# Minibinder substitutions against an alpha galactosidase beta sandwich domain protein

The target was the alpha galactosidase C-terminal beta sandwich domain-containing protein from Bryobacterales bacterium.

Target sequence: MLIVAALLAALNSSASPCALAQWAMGRGEKPAVLDIAVMQVEERGAGPARLAWQDPDVEIWVRPLDDGETALMLVNRAKRPVSADVIWRELGLGEKRAILRVFDVLKRKNLGKVHGGFAHRLEAGSCALFRLEP

Starting binder sequence: MYTVEDLKEIARKNAEYAKKQGFDPDDVKLVEENVDEVSEKIFANDNEAVLILADYYKNGQYRLGFTLFKRLAKEILAQ

In silico complex, binder last:
């Protein structure tokens, strides 16, 4: 009974936010369970992901997508919640003062037009995935 | 056209905001103690950053303005 229940729980587990985000960025193994929005980001990859900025707690990764869009992954390496400050200038994007449309892929939430950057809260050890559209 | 004194005033106001919001006091101290030197080096060498910091301030994005200035300060002072 316990072995079967553990196997069923493992089979029914959703992939973690970090597993989904890393795979969408062309990194890591394909998760067993995928969201269509995450699959669409991975399929649209137009180059490798690169580490754009980091400090001891936070990594900010970018990956070029087709049509001039960018995938953005935030990683909280700390064992506590943090606020990650994303600044367009630090991402190495062409227009550093640009207004970009931001879509939270994992939460399926449109953040709308964002000027220059945004702050995003990450739970301990968690990741977030965004799509940036010019 | 911005002056270096405009940038210093922006940096001081962003640090005041950060202090009121309870940001890391070591970061607030770093910025407050080095506003003049850091602002002068940004103004002389990084006109793009001047424009971005001014845009953040104009748009009320005081958190991002503080964060960018602090990060530039750490880079400038490490040299």
């Amino acid at each position: 009974m316990l072995i079967v229940a553990a196997l069923l729980a493992a089979l029914n587990s959703s992939a973690s936010p970090c597993a989904l985000a890393q795979w969408a960025m062309g990194r890591g193994e394909k998760p067993a369970v995928l969201d269509i929005a995450v699959m669409q980001v991975e399929e649209r990859g137009a180059g490798p992901a690169r580490l754009a900025w980091q400090d001891p707690d936070v990594e900010i990764w970018v990956r070029p997508l087709d049509d001039g869009e960018t995938a953005l992954m935030l990683v909280n390496r700390a064992k506590r919640p943090v606020s990650a400050d994303v600044i367009w200038r630090e991402l190495g994007l062409g227009e550093k003062r640009a207004i970009l449309r931001v879509f939270d892929v994992l939460k399926r939430k449109n953040l709308g037009k964002v000027h220059g950057g945004f702050a995003h809260r990450l739970e301990a050890g968690s990741c977030a995935l965004f799509r940036l559209e010019p | 056209m911005y002056t270096v004194e405009d940038l210093k005033e922006i940096a001081r106001k962003n640090a005041e905001y950060a202090k009121k919001q309870g940001f890391d006091p070591d970061d607030v101290k770093l910025v407050e103690e080095n506003v003049d030197e850091v602002s002068e080096k940004i103004f002389a060498n990084d006109n793009e950053a001047v424009l971005i910091l001014a845009d953040y301030y104009k748009n009320g994005q005081y958190r991002l303005g503080f964060t960018l200035f602090k990060r530039l300060a750490k880079e400038i002072l490490a040299q």

All structures and binding outcomes here were predicted by a model, and none was measured experimentally.

## T3S + N59R

T3S + N59R made the binder more likely to bind, by the model. Binder Asn59 had only grazed target His115, whereas the longer arginine hydrogen-bonded to it and lay against it. Binder Leu68 also gained contact with target Ile87. Position 3 made no lasting contact either way, so Arg59 was the likelier cause. This candidate became the reference, the design on which further substitutions were made and judged.

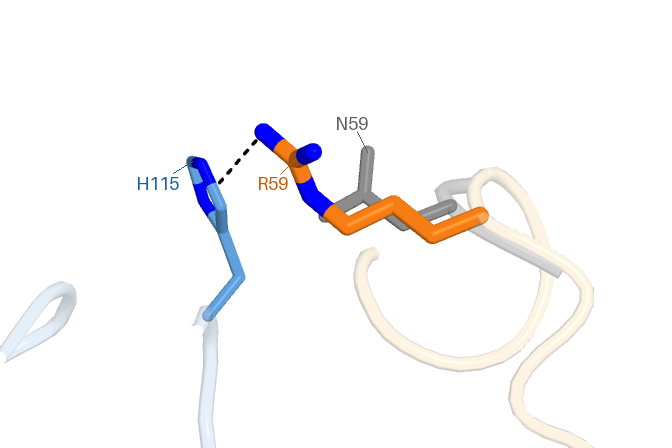
N59R beside target His115, with the old side chain gray, the new one orange and the target residue blue. Here and below, any dashes link polar atoms that lie close in one sampled model; a bond that most other predictions lack is treated as absent in the text.

## I42A + R59S + Q61N

With I42A + R59S + Q61N, predicted binding became far less likely, and the model found no reliable pose. Binder Arg59 had held target His115, and Gln61 had hydrogen-bonded to its backbone. The shorter replacements may have fallen short, while Ile42, away from the interface, may have supported the fold.

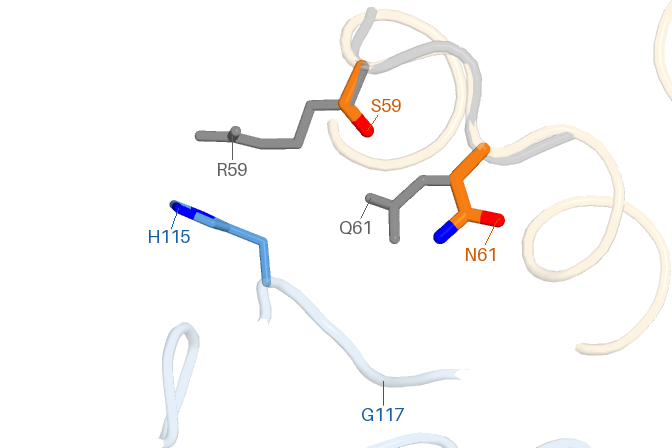
R59S and Q61N overlaid on the reference pose, with target His115 and Gly117.

## D6E + A73G

The model rated D6E + A73G less likely to bind. Neither position had steady target contact before or after, so the interface offered no explanation. Glycine tends to destabilize helices and may have weakened binder helix 4.

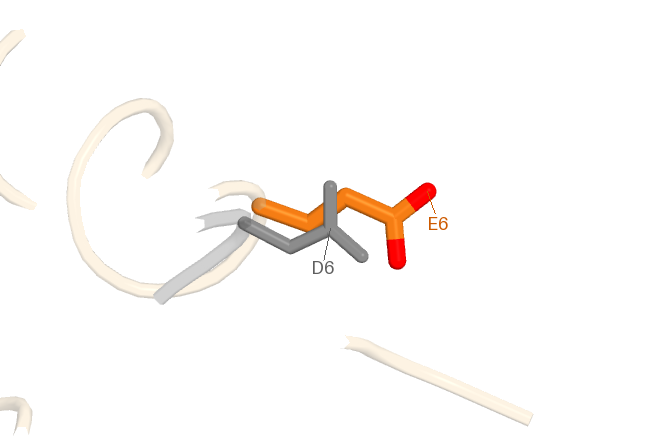
D6E, with no target residue near enough to draw.

## D46E + I52K + R71L

D46E + I52K + R71L was far less likely to bind, by the model, and had no dependable pose. Binder Asp46 had formed a salt bridge with target Arg89, and Ile52 had rested against it, so Lys52 risked charge repulsion. Binder Arg71 had lain on target Trp53, hydrogen-bonded to the Asp85 backbone and paired with Glu90. Leucine could supply neither polar interaction.

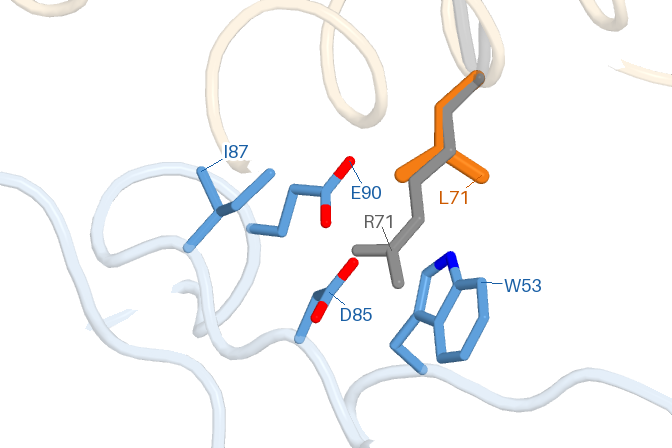
R71L overlaid on the reference pose, with target Trp53, Asp85, Ile87 and Glu90.

## D46E + R63Y + L72N

The modelled chance of binding fell sharply with D46E + R63Y + L72N, leaving the pose uncertain. Binder Arg63 had hydrogen-bonded to target Ser83 and formed a salt bridge with Asp85, which neutral tyrosine could not replace. Lengthening Asp46 or making Leu72 polar, both near target Arg89, may also have contributed.

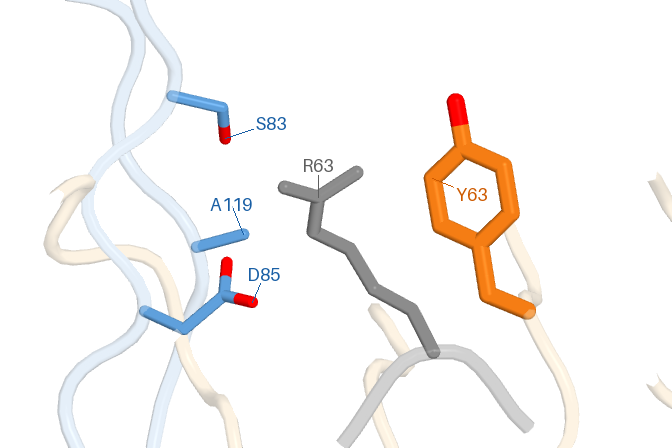
R63Y overlaid on the reference pose, with target Ser83, Asp85 and Ala119.

## E48K + R59P + R71H

E48K + R59P + R71H left the binder far less likely to bind, by the model, with no convincing placement. Lys48 reversed a charge that had paired with target Arg89. Proline removed the side chain holding target His115 and could distort helix 3. Histidine, shorter than Arg71 and mostly neutral, seemed a poor partner for target Glu90.

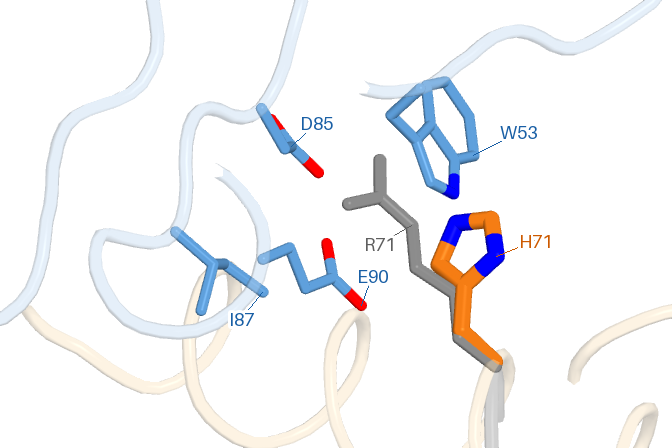
R71H overlaid on the reference pose, with target Trp53, Asp85, Ile87 and Glu90.

## E48D + T67V

The E48D + T67V candidate was predicted to be less likely to bind. The shorter Asp48 traded the salt bridge with target Arg89 for one with Lys96, which binder Ile52 now also touched. Val67 still sat against target Asp85 and Ile87, but lacked threonine's hydroxyl and lost the hydrogen bond to Asp85. Binder Arg63 also stopped nestling against Asp85, and Leu68 against Ile87. The new contacts apparently did not offset these losses.

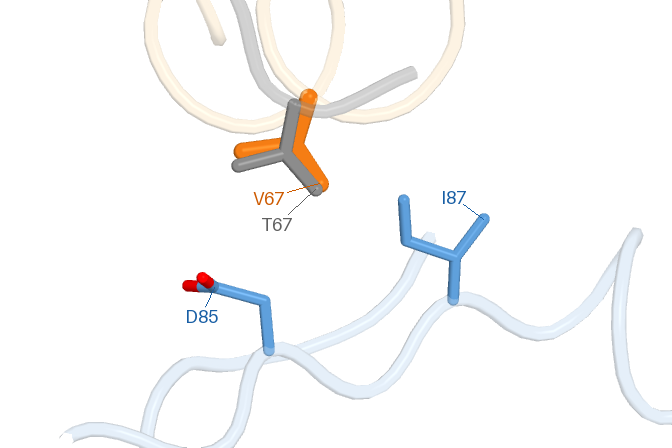
T67V with target Asp85 and Ile87.

## R63Y + T67H

Binding was far less likely for R63Y + T67H, by the model, and no pose was trustworthy. Both original residues had engaged target Asp85, Arg63 through charge and Thr67 through a hydrogen bond. Bulky rings in their place probably disrupted that arrangement.

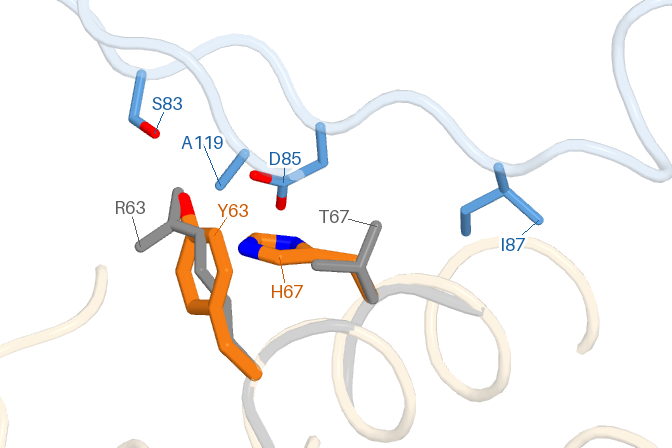
R63Y and T67H overlaid on the reference pose, with target Ser83, Asp85, Ile87 and Ala119.

## E48D + Q61D + L72D

For E48D + Q61D + L72D, the model judged binding far less likely and could not place the binder reliably. Asp48 shortened a partner of target Arg89, and Asp61 may have missed the His115 backbone that glutamine had reached. Leu72 had only brushed Arg89, but aspartate there could have unsettled the binder's helix.

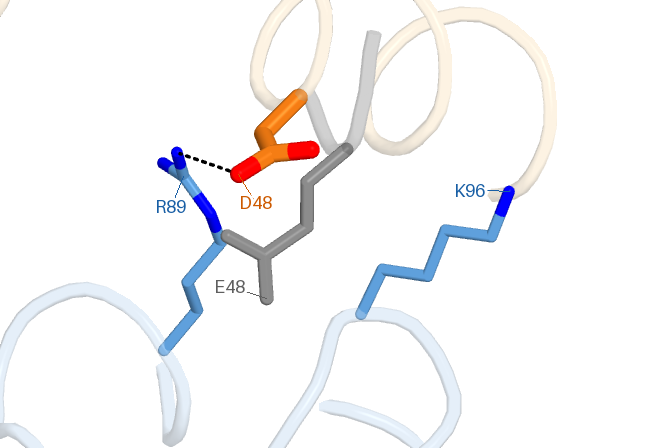
E48D with target Arg89 and Lys96.

## N14F + D26N + L51E

N14F + D26N + L51E came out more likely to bind, by the model. None of these positions contacted the target steadily in the reference or the candidate, so direct contacts did not explain the gain. Effects on the fold or on longer-range electrostatics were possible. All three substitutions were carried into the new reference.

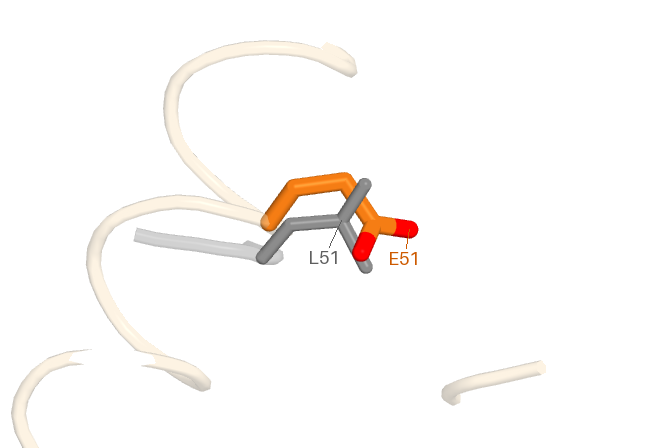
L51E, with no target residue near enough to draw.

## R59S + L64Y + R71F

R59S + L64Y + R71F made modelled binding far less likely and the pose unreliable. Binder Leu64 had fitted against target Gly117 and Phe118, where tyrosine may have been too large. Serine gave up arginine's reach toward target His115, and Phe71 could not pair with target Glu90.

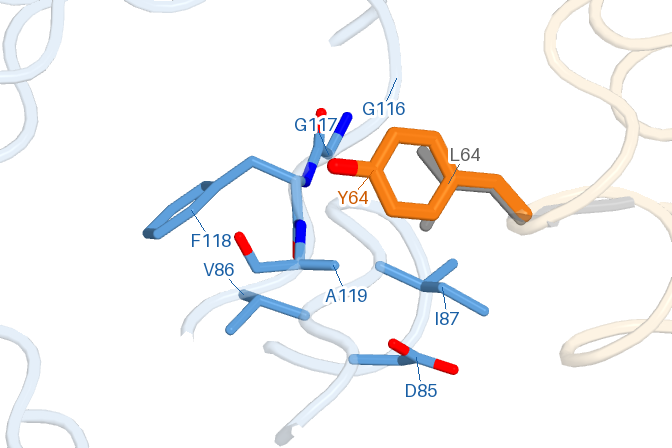
L64Y overlaid on the reference pose, with target Asp85 to Ile87 and Gly116 to Ala119.

## D46E + L64I

By the model, D46E + L64I was far less likely to bind, and its position on the target was unresolved. Both substitutions were conservative. Glutamate kept the charge facing target Arg89 but added length, while isoleucine branched closer to the backbone than the leucine lying on target Gly117 and Phe118. Exact shape seemed to matter at one or both sites.

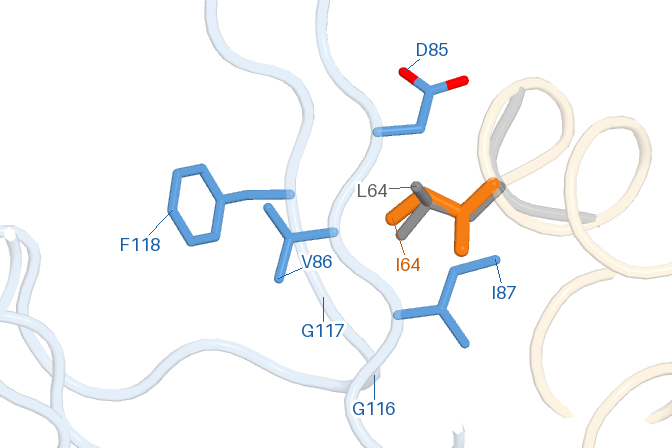
L64I overlaid on the reference pose, with target Asp85 to Ile87 and Gly116 to Phe118.

## A49P + L68V

The predicted likelihood of binding dropped steeply with A49P + L68V, and no credible pose emerged. Binder Ala49 had hardly met target Arg89, but proline could have disturbed helix 3 beside Glu48. Valine may have been too short to keep Leu68's hydrophobic contact with target Ile87.

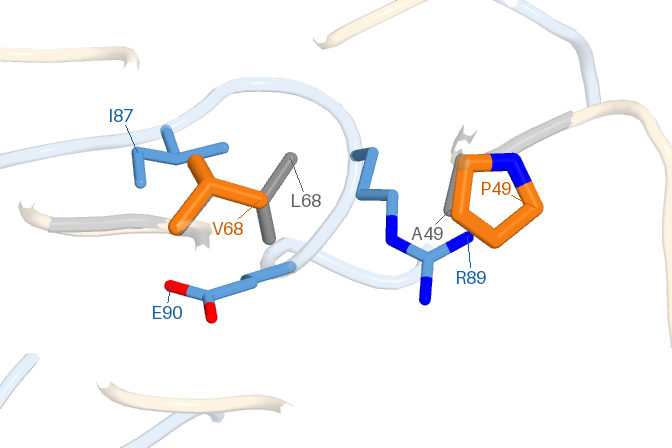
L68V and A49P overlaid on the reference pose, with target Ile87, Arg89 and Glu90.

## D46E + L64F + L68M

D46E + L64F + L68M was modelled as far less likely to bind, without a well-defined complex. Phenylalanine and methionine stayed hydrophobic but reshaped the surface that had met target Gly117, Phe118 and Ile87. Glu46, facing target Arg89, could equally have been responsible.

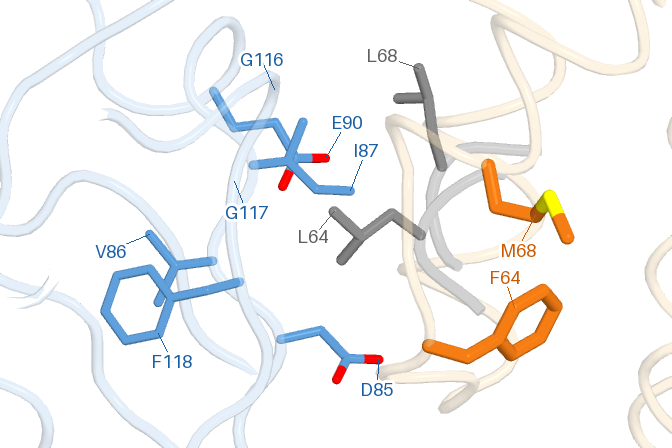
L64F and L68M overlaid on the reference pose, with target Asp85 to Ile87, Glu90 and Gly116 to Phe118.

## D46P + Y56R + T67I

The model found D46P + Y56R + T67I far less likely to bind and settled on no pose. Proline removed a charge paired with target Arg89, and isoleucine removed the hydroxyl bonded to target Asp85. Binder Tyr56 had lain on target Gly116 and hydrogen-bonded to its backbone, a fit that flexible arginine may not have reproduced.

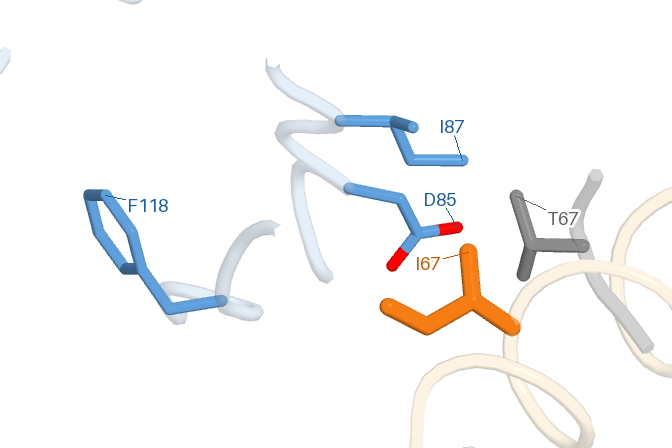
T67I with target Asp85, Ile87 and Phe118.

## E48D + T67K

With E48D + T67K, binding was far less likely, by the model, and the docking was uncertain. Binder Glu48 had paired with target Arg89 and touched Lys96. Lysine might seem to suit target Asp85, but was probably too long for Thr67's place against Asp85 and Ile87. The milder loss with E48D + T67V, on the earlier reference, supported that reading.

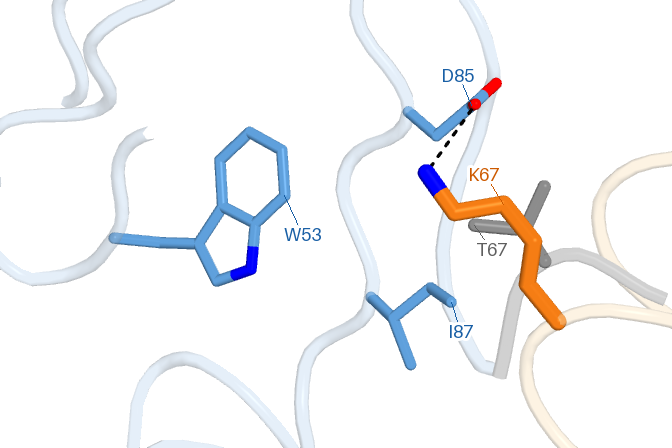
T67K with target Trp53, Asp85 and Ile87.

## L64F + L68K + L72F

L64F + L68K + L72F greatly reduced the predicted chance of binding and yielded no reliable pose. Lysine put a charge where Leu68 had met hydrophobic target Ile87. The phenylalanines added bulk against target Gly117 and Phe118 and near Arg89, possibly crowding helix 4 away.

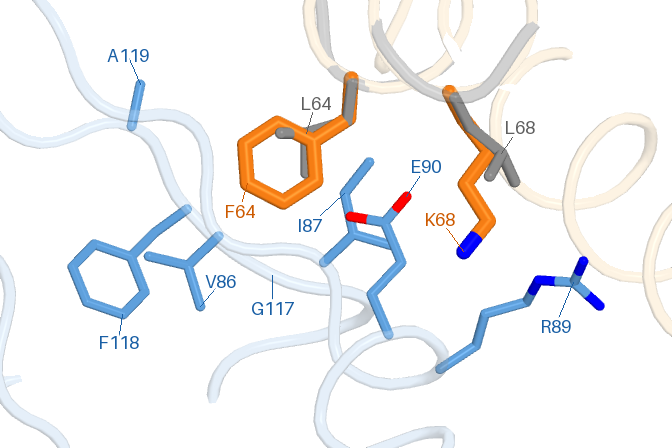
L64F and L68K overlaid on the reference pose, with target Val86, Ile87, Arg89, Glu90 and Gly117 to Ala119.

## A49W + I52D + T67F

A49W + I52D + T67F was far less likely to bind, by the model, with no dependable placement. Tryptophan added bulk near target Arg89. Asp52 offered that arginine an opposite charge but gave up isoleucine's nonpolar contact. Phe67 could not hydrogen-bond to target Asp85 and may have crowded Ile87.

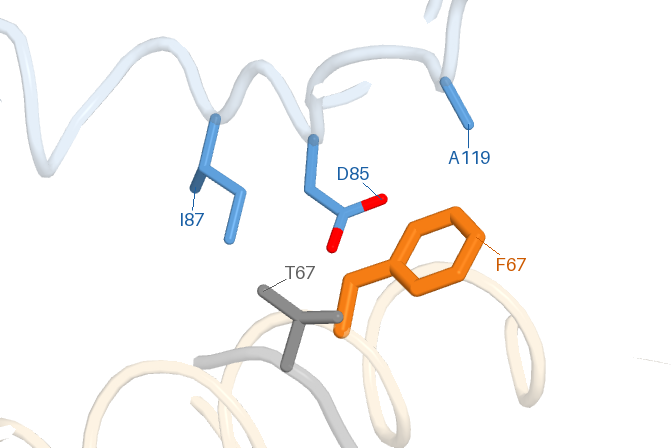
T67F with target Asp85, Ile87 and Ala119.

## The resulting design

The best design combined T3S + N14F + D26N + L51E + N59R. By the model, it was far more likely to bind than the starting binder, and its interface was predicted with confidence.

Final binder sequence: MYSVEDLKEIARKFAEYAKKQGFDPNDVKLVEENVDEVSEKIFANDNEAVEILADYYKRGQYRLGFTLFKRLAKEILAQ

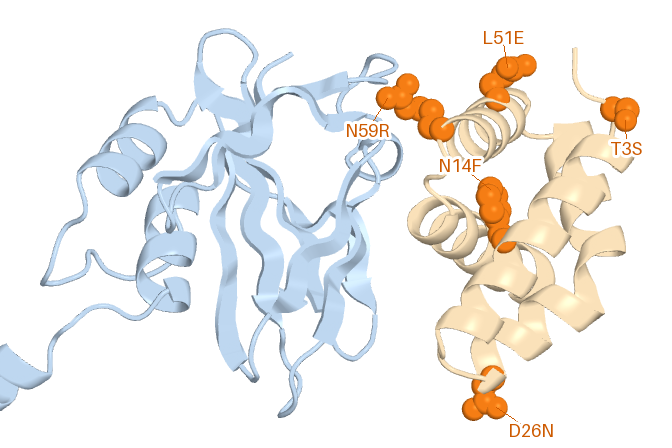
The final complex, with the target pale blue, the binder pale orange and side chains differing from the start as orange spheres.

## What the predictions favored

On binder helix 4, the predictions favored Arg63 facing target Ser83 and Asp85, the small hydroxyl-bearing Thr67 against Asp85 and Ile87, and Arg71 spanning Trp53, the Asp85 backbone and Glu90. Between them, Leu64 and Leu68 supplied hydrophobic contact with target Gly117, Phe118 and Ile87.

Around target Arg89, they favored acidic Asp46 and Glu48 alongside nonpolar Ile52. At target His115 and Gly116, they favored binder Tyr56, Arg59 and Gln61, side chains with the reach to form hydrogen bonds there.

Candidates fared worse in the model when they removed these charges or hydrogen bonds, reshaped the leucines, enlarged position 67, or put proline or glycine into helices. Substitutions always came in groups, so each single-position preference remained an inference. Both predicted gains left the established contact residues in place and changed only positions at the edge of the interface or outside it.